Engineer: The target is an acyl-CoA thioesterase from an unclassified Actinoplanes.

Target sequence: MSVEFGAVQPVEVYFDQLDALRTLHHAQYVLLVDRAVASYWEEKGYHHDAELTQPDTFFLVREISITYDQPILDYGPVLVHHWIDRIGTTSYVQGFRVVAADGGTEYAHGTRVLIKVDPKTMRPSPITGPALEDLRGLLRAVPAEVG

Starting binder sequence: HSREEKEREYRRIMRQMRESADSNVKNAKASLKSEREEFIRYLEANSGVLSEEDRRRLLREFDQWAEELLKELREKLERKLERAEAYLEAQVQQ

Here is the predicted structure of the unmutated complex.
């Protein structure tokens, strides 16, 4: 899959996620997106243990909106295309779509709002440093007017 | 983006898909092992009705079924990887 913006990350639908034979439960789509995005950032050097050593990378998901376009009916690889629609002072809006690895089906699409949080105070804190630069690399487009 | 960049990206994606397919099989093996342990407990709980020979036979049949399931899983995943690879290669040619 060739994309003009954002990144593409494969993620696996496991054999046992299709419970008794059928469809992937709609909650599992959220987990596919989360695993794919986490895998992407891990490759960028933002490892899981970074919460203890890189406090400027602590983000929480505040909102998710997802549309289920087609059911996932089989195990195996899927692709997650993710990007950033906009970056605010303490938050950013991420777009995503989940597609078949063979290009035949778009399963879902949506957005997530993530908030940078100071883990000591649990309050929003500014997005800065290398994380901000890497997020800028995923921008889809810069809006003409931004506050 | 250049053809070289597209090819590098598609090789990365395919490598990760193959690694994930291996993990899928490993996860299935772990699930089947857990089911096997539960099945053994079920057979033992019914030892008053099932002879030891019957319990051993049923466990062998479970093991044969599990082995066939894993083989089928691997073959299906390989076919899916082949289709994905063909699609991604075609994207490089566009």

Analyst: Every structure and binding effect discussed here is computed, not measured.

Engineer: The first mutant changes the binder's glutamine 16 to methionine and serine 20 to methionine. Gln16 hydrogen-bonds to the target's Gln9 and Glu43 and touches its Pro10, while Ser20 rests against its Glu12.

Analyst: The pair is predicted to be advantageous, and this mutant becomes the template for further mutations. Met16 lies against target Pro10 and Glu43, and Met20 spans target Pro10, Val11 and Glu12. Covering this strand with flexible, nonpolar side chains probably outweighs the lost hydrogen bonds, though neither mutation can take sole credit.

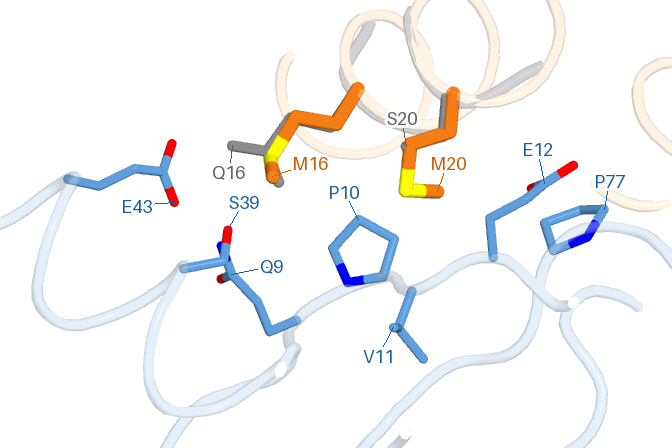
Glutamine 16 to methionine and serine 20 to methionine near target Pro10, Glu12 and Glu43, with old side chains gray, new ones orange and target residues blue. Dashes in these pictures mark polar contacts in a single prediction; the discussion ignores those that don't recur across predictions.

Engineer: What about histidine 1 to isoleucine with asparagine 24 to tryptophan? His1 hydrogen-bonds to the backbone of target Val3. Asn24 touches target Tyr14 and hydrogen-bonds to Glu12 and the backbone of Val13 and Phe15.

Analyst: That is predicted to be severely damaging, so the template stays. The mutant cannot be placed reliably on the target, leaving its contacts unknown. Tryptophan is plausibly too bulky for the site and unable to reproduce asparagine's hydrogen bonds.

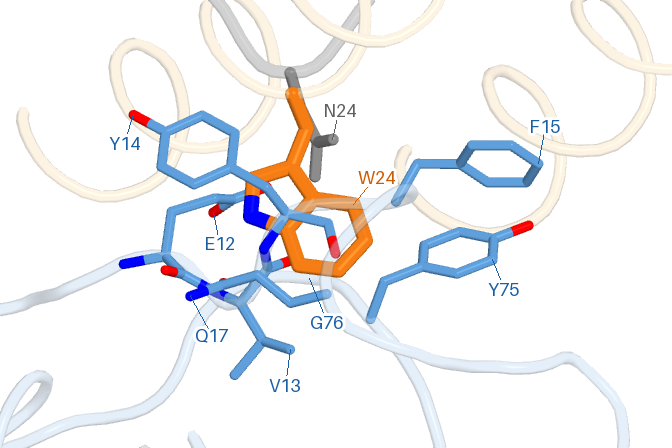
Asparagine 24 to tryptophan, overlaid on the template's pose, near target Glu12, Val13, Tyr14 and Phe15.

Engineer: Take methionine 16 to leucine and asparagine 27 to methionine. Met16 contacts target Pro10 and Glu43, and Asn27 leans on target Tyr14.

Analyst: These are predicted to be tolerated, with no gain to carry forward. Leu16 keeps only the Pro10 contact, Met27 stays on Tyr14, and binder Arg15 forms a salt bridge with target Glu43. Much the same surface seems to remain covered.

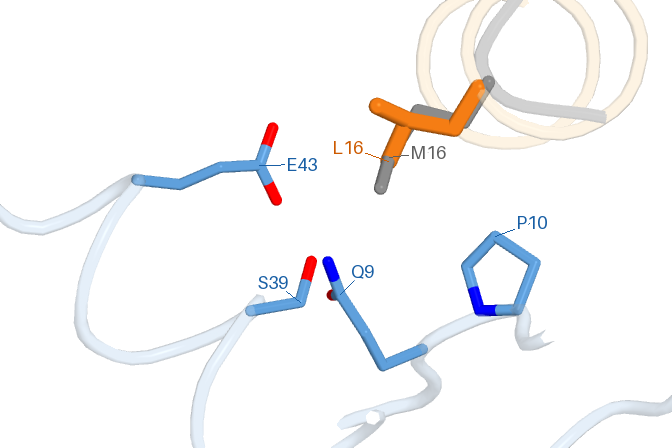
Methionine 16 to leucine beside target Pro10 and Glu43.

Engineer: How about asparagine 27 to arginine and leucine 73 to valine? Asn27 touches target Tyr14, while Leu73, on the binder's second helix, meets target Phe15 and Tyr75.

Analyst: This combination is predicted to be advantageous and becomes the new template. Arg27 keeps Tyr14 and adds a salt bridge to target Asp16, while the smaller Val73 still reaches both aromatic rings. The charge pairing, an easier fit for valine, or both could be responsible.

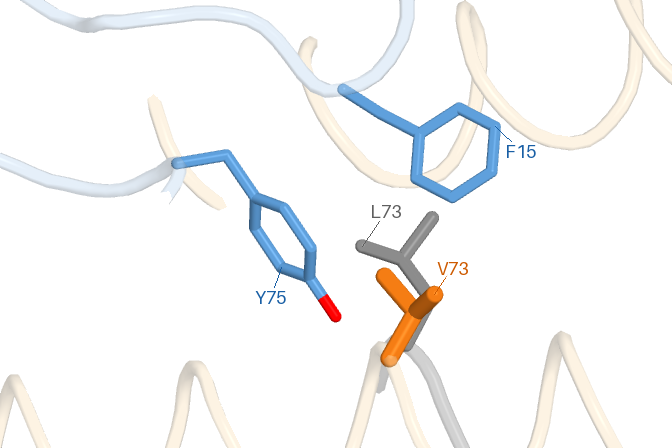
Leucine 73 to valine beside target Phe15 and Tyr75.

Engineer: Next is glutamate 35 to arginine with tyrosine 87 to phenylalanine. Glu35 has no lasting target contact, and Tyr87 lies against target Met1, Asp102 and Gly103.

Analyst: The prediction is that they are tolerated, leaving the template unchanged. Phe87 keeps the same partners, suggesting that the hydroxyl is dispensable. Arg35 pairs with target Asp19 and binder Tyr10 lets go of target Met1 and Ser2, with no net benefit.

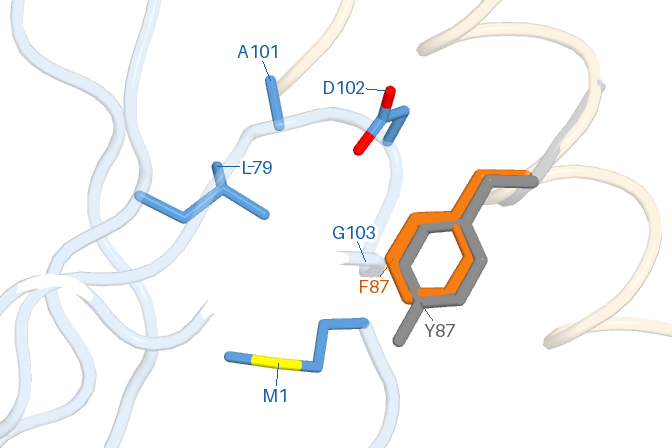
Tyrosine 87 to phenylalanine among target Met1, Asp102 and Gly103.

Engineer: And glutamate 35 to arginine with serine 47 to lysine? Neither Glu35 nor Ser47, in a binder loop, consistently touches the target.

Analyst: Predicted to be tolerated, and not adopted. Neither new side chain settles on the target, so the earlier salt bridge from Arg35 looks unreliable.

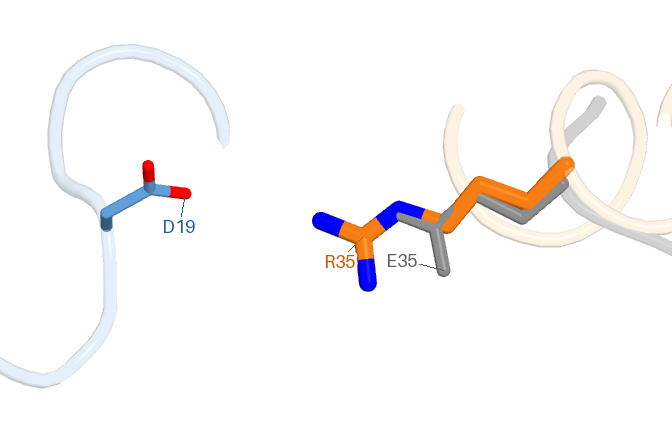
Glutamate 35 to arginine near target Asp19.

Engineer: Consider asparagine 24 to valine and alanine 28 to lysine. Asn24 hydrogen-bonds to target Glu12 and the neighboring backbone, and Ala28 touches target Phe15.

Analyst: This mutant is predicted to be strongly damaging and is dropped. Val24 contacts target Glu12, Phe15 and Tyr75, but its side chain cannot hydrogen-bond. Lys28 stays against Phe15, and binder Arg27 switches from target Asp16 to Glu12. The missing hydrogen bonds are a likely cause, though lysine's bulk may contribute.

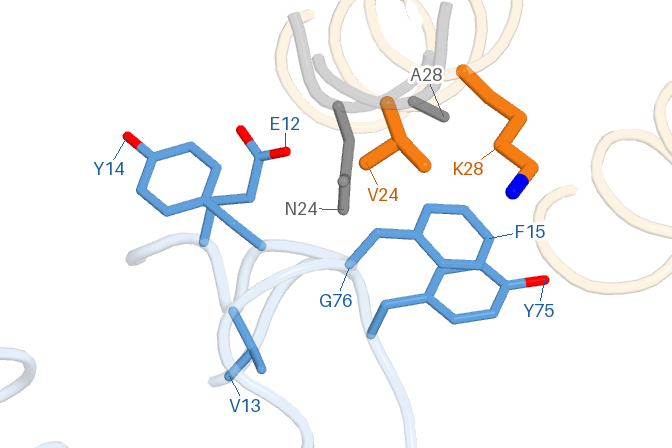
Asparagine 24 to valine and alanine 28 to lysine near target Glu12, Phe15 and Tyr75.

Engineer: What of alanine 28 to threonine with tyrosine 87 to phenylalanine? Ala28 sits on target Phe15, and Tyr87 on target Met1, Asp102 and Gly103.

Analyst: Together they are predicted to be tolerated, and the template stands. Both replacements keep those contacts, and binder Lys80 now touches target Tyr75. There is apparently room for a slightly larger residue beside Phe15.

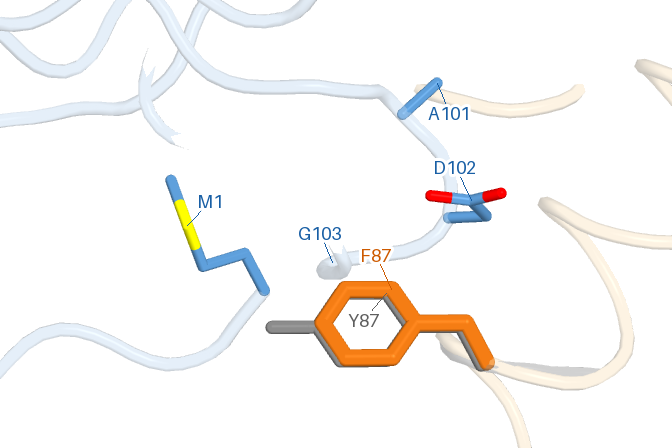
Tyrosine 87 to phenylalanine beside target Met1, Ala101, Asp102 and Gly103.

Engineer: Now arginine 83 to lysine and tyrosine 87 to tryptophan. Arg83 forms a salt bridge with target Asp102, in the loop that Tyr87 touches.

Analyst: They are predicted to be tolerated, without displacing the template. Lys83 preserves the salt bridge, and Trp87 adds target Ala101 to tyrosine's partners. Keeping a positive charge and an aromatic ring probably preserves what matters, while the extra contact brings no evident reward.

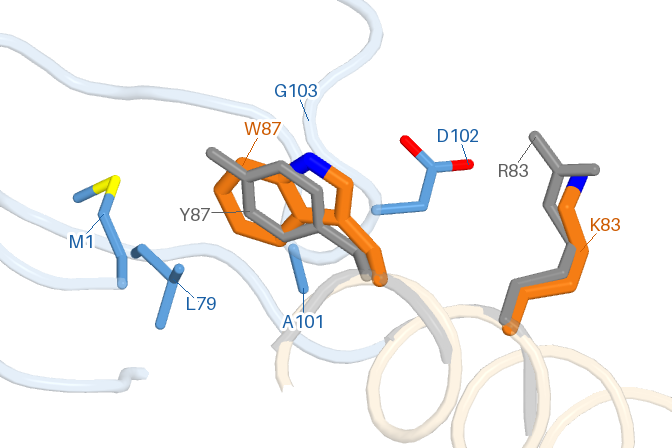
Arginine 83 to lysine and tyrosine 87 to tryptophan near target Met1, Ala101 and Asp102.

Engineer: How do tyrosine 10 to leucine and leucine 77 to isoleucine fare? Tyr10 touches target Met1 and hydrogen-bonds to the Ser2 backbone, while Leu77 rests on target Tyr75.

Analyst: The mutations are predicted to be tolerated and are not kept. Leu10 has no stable partner, Ile77 remains on Tyr75, and binder Leu88 picks up Met1. Tyrosine's hold on the target's N-terminus seems to count for little.

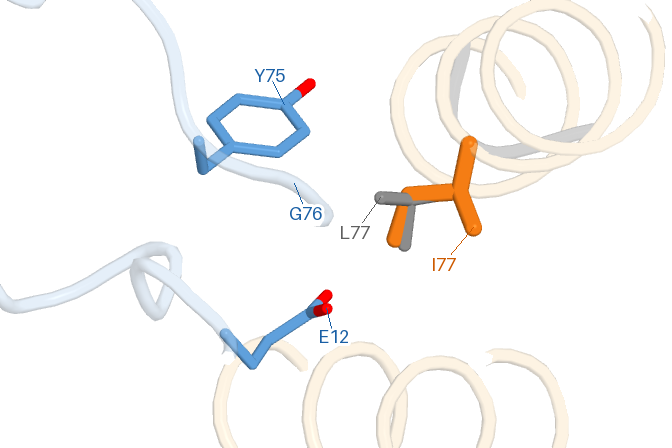
Leucine 77 to isoleucine near target Glu12, Tyr75 and Gly76.

Engineer: Suppose methionine 20 to tryptophan comes with arginine 27 to glutamate. Met20 covers target Pro10 through Glu12, and Arg27 engages target Tyr14 and Asp16.

Analyst: That is predicted to be damaging, so the template holds. Trp20 keeps the strand contacts, reaches Tyr14 and hydrogen-bonds to the Pro10 backbone. Glu27 still touches Tyr14 but puts a negative charge beside Asp16. Repulsion is a plausible cause, although a cost from tryptophan's size cannot be excluded.

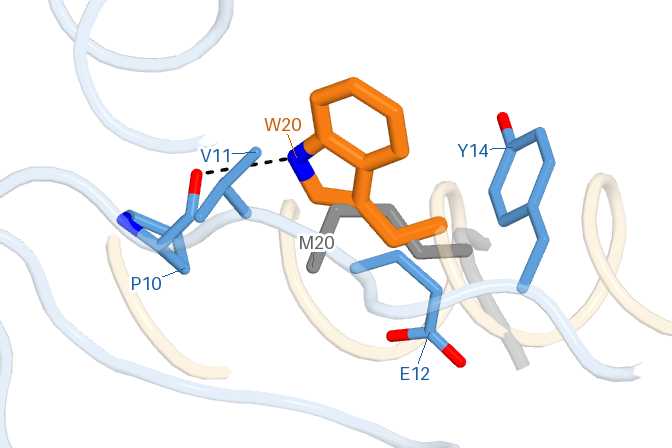
Methionine 20 to tryptophan beside target Pro10, Val11, Glu12 and Tyr14.

Engineer: And methionine 20 to aspartate with valine 92 to alanine? Met20 lies along that same target strand, while Val92 has no regular partner on the target.

Analyst: This pair is predicted to be tolerated, though not carried forward. Asp20 touches only target Glu12, close to its like charge, and Ala92 stays out of contact. Binder Met16 gains target Gln9, but the contacts do not really explain why there is no penalty.

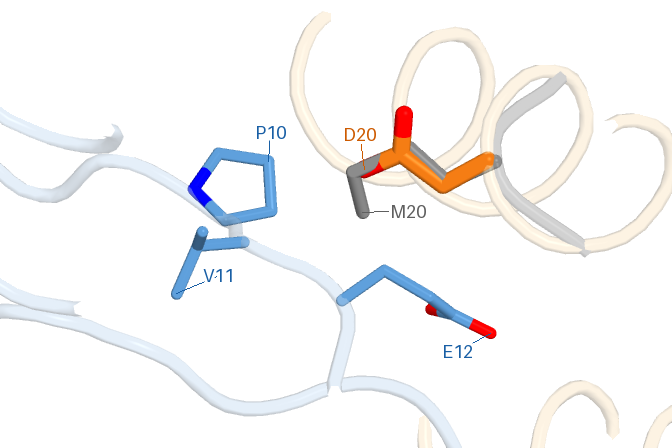
Methionine 20 to aspartate beside target Pro10, Val11 and Glu12.

Engineer: What happens with isoleucine 13 to glutamate and asparagine 24 to arginine? Ile13 contacts target Val8 and Pro10, and Asn24 has its hydrogen bonds to target Glu12, Val13 and Phe15.

Analyst: The result is predicted to be highly damaging, and the mutant is set aside. Glu13 keeps isoleucine's partners and bonds to the backbone of target Met1, but Arg24 only grazes target Glu12, Phe15 and Tyr75. Binder Arg27 again leaves target Asp16 for Glu12. Losing asparagine's hydrogen bonds probably hurts, perhaps compounded by placing a charge against nonpolar Val8 and Pro10.

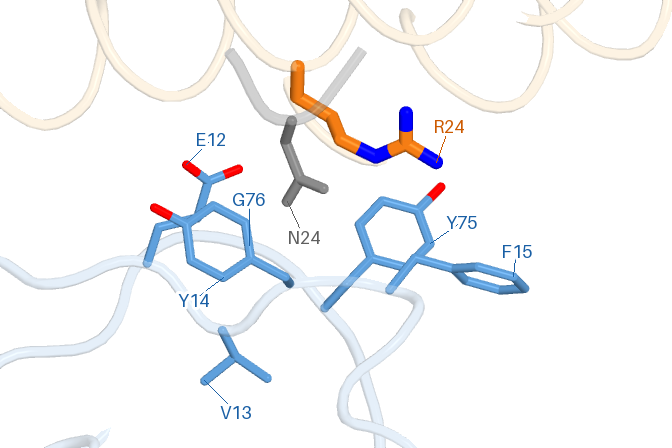
Asparagine 24 to arginine near target Glu12, Phe15 and Tyr75.

Engineer: Take arginine 27 to valine and glutamine 91 to tyrosine. Arg27 touches target Tyr14 and pairs with Asp16, and Gln91 touches target Met1.

Analyst: These are predicted to be tolerated, and the template remains. Val27 rests against both Tyr14 and Asp16, while Tyr91 moves to target Ser2. The salt bridge therefore appears replaceable, which cautions against crediting it alone for the earlier gain.

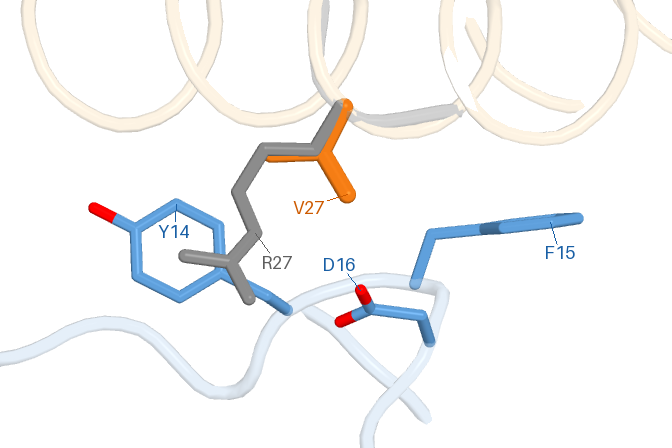
Arginine 27 to valine beside target Tyr14, Phe15 and Asp16.

Engineer: How about glutamate 72 to lysine with tyrosine 87 to phenylalanine? Glu72 just brushes target Tyr75, and Tyr87 meets target Met1, Asp102 and Gly103.

Analyst: Predicted to be tolerated, with no change of template. Phe87 again keeps the ring's contacts. Lys72 makes no persistent contact, which may be why reversing the charge matters so little.

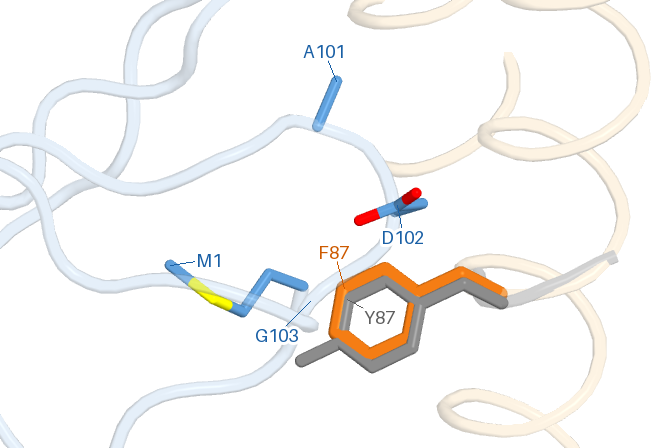
Tyrosine 87 to phenylalanine near target Met1, Asp102 and Gly103.

Engineer: Consider asparagine 24 to arginine with glutamine 91 to leucine. Asn24 bonds to target Glu12 and the adjoining loop backbone, while Gln91 lies on target Met1.

Analyst: This is predicted to be damaging, though less so than the other Arg24 mutant, and is not kept. Arg24 touches only target Tyr75, and binder Arg27 once more trades target Asp16 for Glu12. Since Leu91 retains Met1, the lost hydrogen bonds at position 24 are the likelier cause.

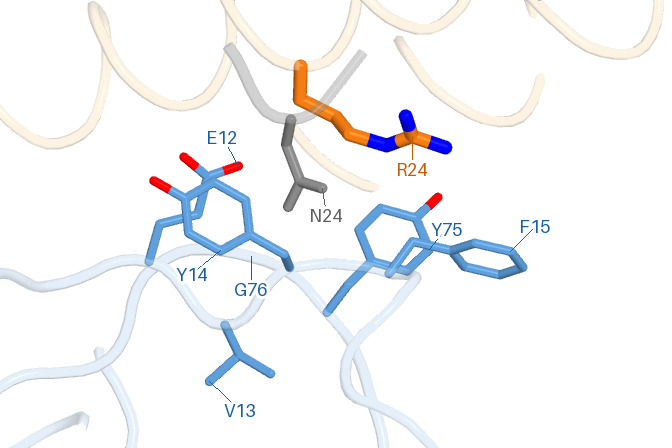
Asparagine 24 to arginine near target Glu12, Val13, Phe15 and Tyr75.

Engineer: What about methionine 20 to phenylalanine and alanine 84 to valine? Met20 spans target Pro10 through Glu12, and Ala84 touches target Ala101.

Analyst: The two are predicted to be tolerated, so the template stays. Both keep their partners, although binder Tyr87 loses target Met1. These sites seem to accept extra nonpolar bulk without profiting from it.

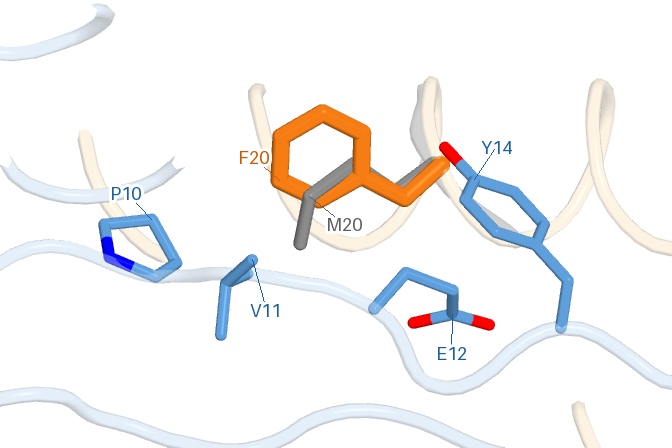
Methionine 20 to phenylalanine beside target Pro10, Val11 and Glu12.

Engineer: And glutamate 9 to serine with glutamine 91 to glutamate? Glu9 skims target Val8, and Gln91 contacts target Met1.

Analyst: They are predicted to be tolerated and are not adopted. Ser9 has no firm contact. Glu91 keeps Met1 and hydrogen-bonds to the backbone of target Ser2, while binder Tyr10 releases both. One arrangement at the target's N-terminus seems about as good as another.

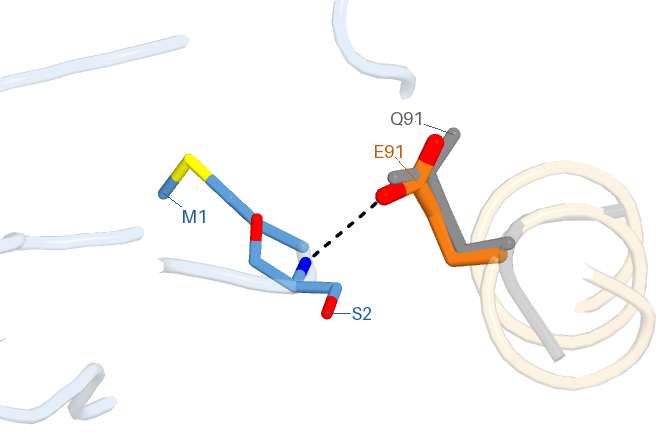
Glutamine 91 to glutamate beside target Met1 and Ser2.

Engineer: Which design comes out best overall?

Analyst: The template carrying glutamine 16 to methionine, serine 20 to methionine, asparagine 27 to arginine and leucine 73 to valine. It is predicted to be far better than the starting binder, and its interface is modelled with confidence.

Final sequence: HSREEKEREYRRIMRMMREMADSNVKRAKASLKSEREEFIRYLEANSGVLSEEDRRRLLREFDQWAEELLKEVREKLERKLERAEAYLEAQVQQ

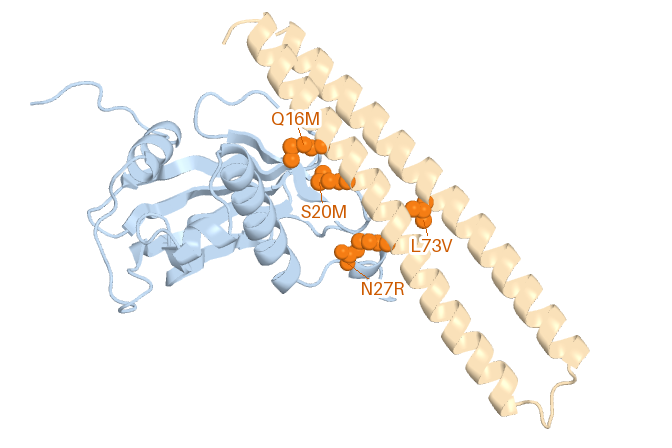
The final complex, with the target pale blue, the binder pale orange and side chains that differ from the start as orange spheres.

Engineer: So what does this target want from a binder?

Analyst: Most clearly, the predictions favor asparagine at binder position 24, whose compact amide hydrogen-bonds to target Glu12 and the backbone of Val13 and Phe15. Every mutant replacing it is predicted to be damaging, though each carries a second mutation.

Along the same helix, they favor methionines at 16 and 20 over the target strand around Pro10, with latitude: leucine is tolerated at 16, and phenylalanine or even aspartate at 20. Binder Arg12, Ile13 and Met17 also line this strand, but their individual contributions are untested. Arginine at 27, beside target Tyr14 and Asp16, is favored together with valine at 73, although valine also serves at 27.

On the second helix, the modelled interface puts aliphatic residues at 73 and 77 against target Tyr75, lysines at 76 and 80 by target Asp74, a positive charge at 83 by target Asp102, and an aromatic ring at 87. Extra contacts at the target's N-terminus offer little. The predictions argue against replacing binder Asn24 and, less certainly because the mutations come in pairs, against glutamate at 13 or 27, tryptophan at 20 and lysine at 28.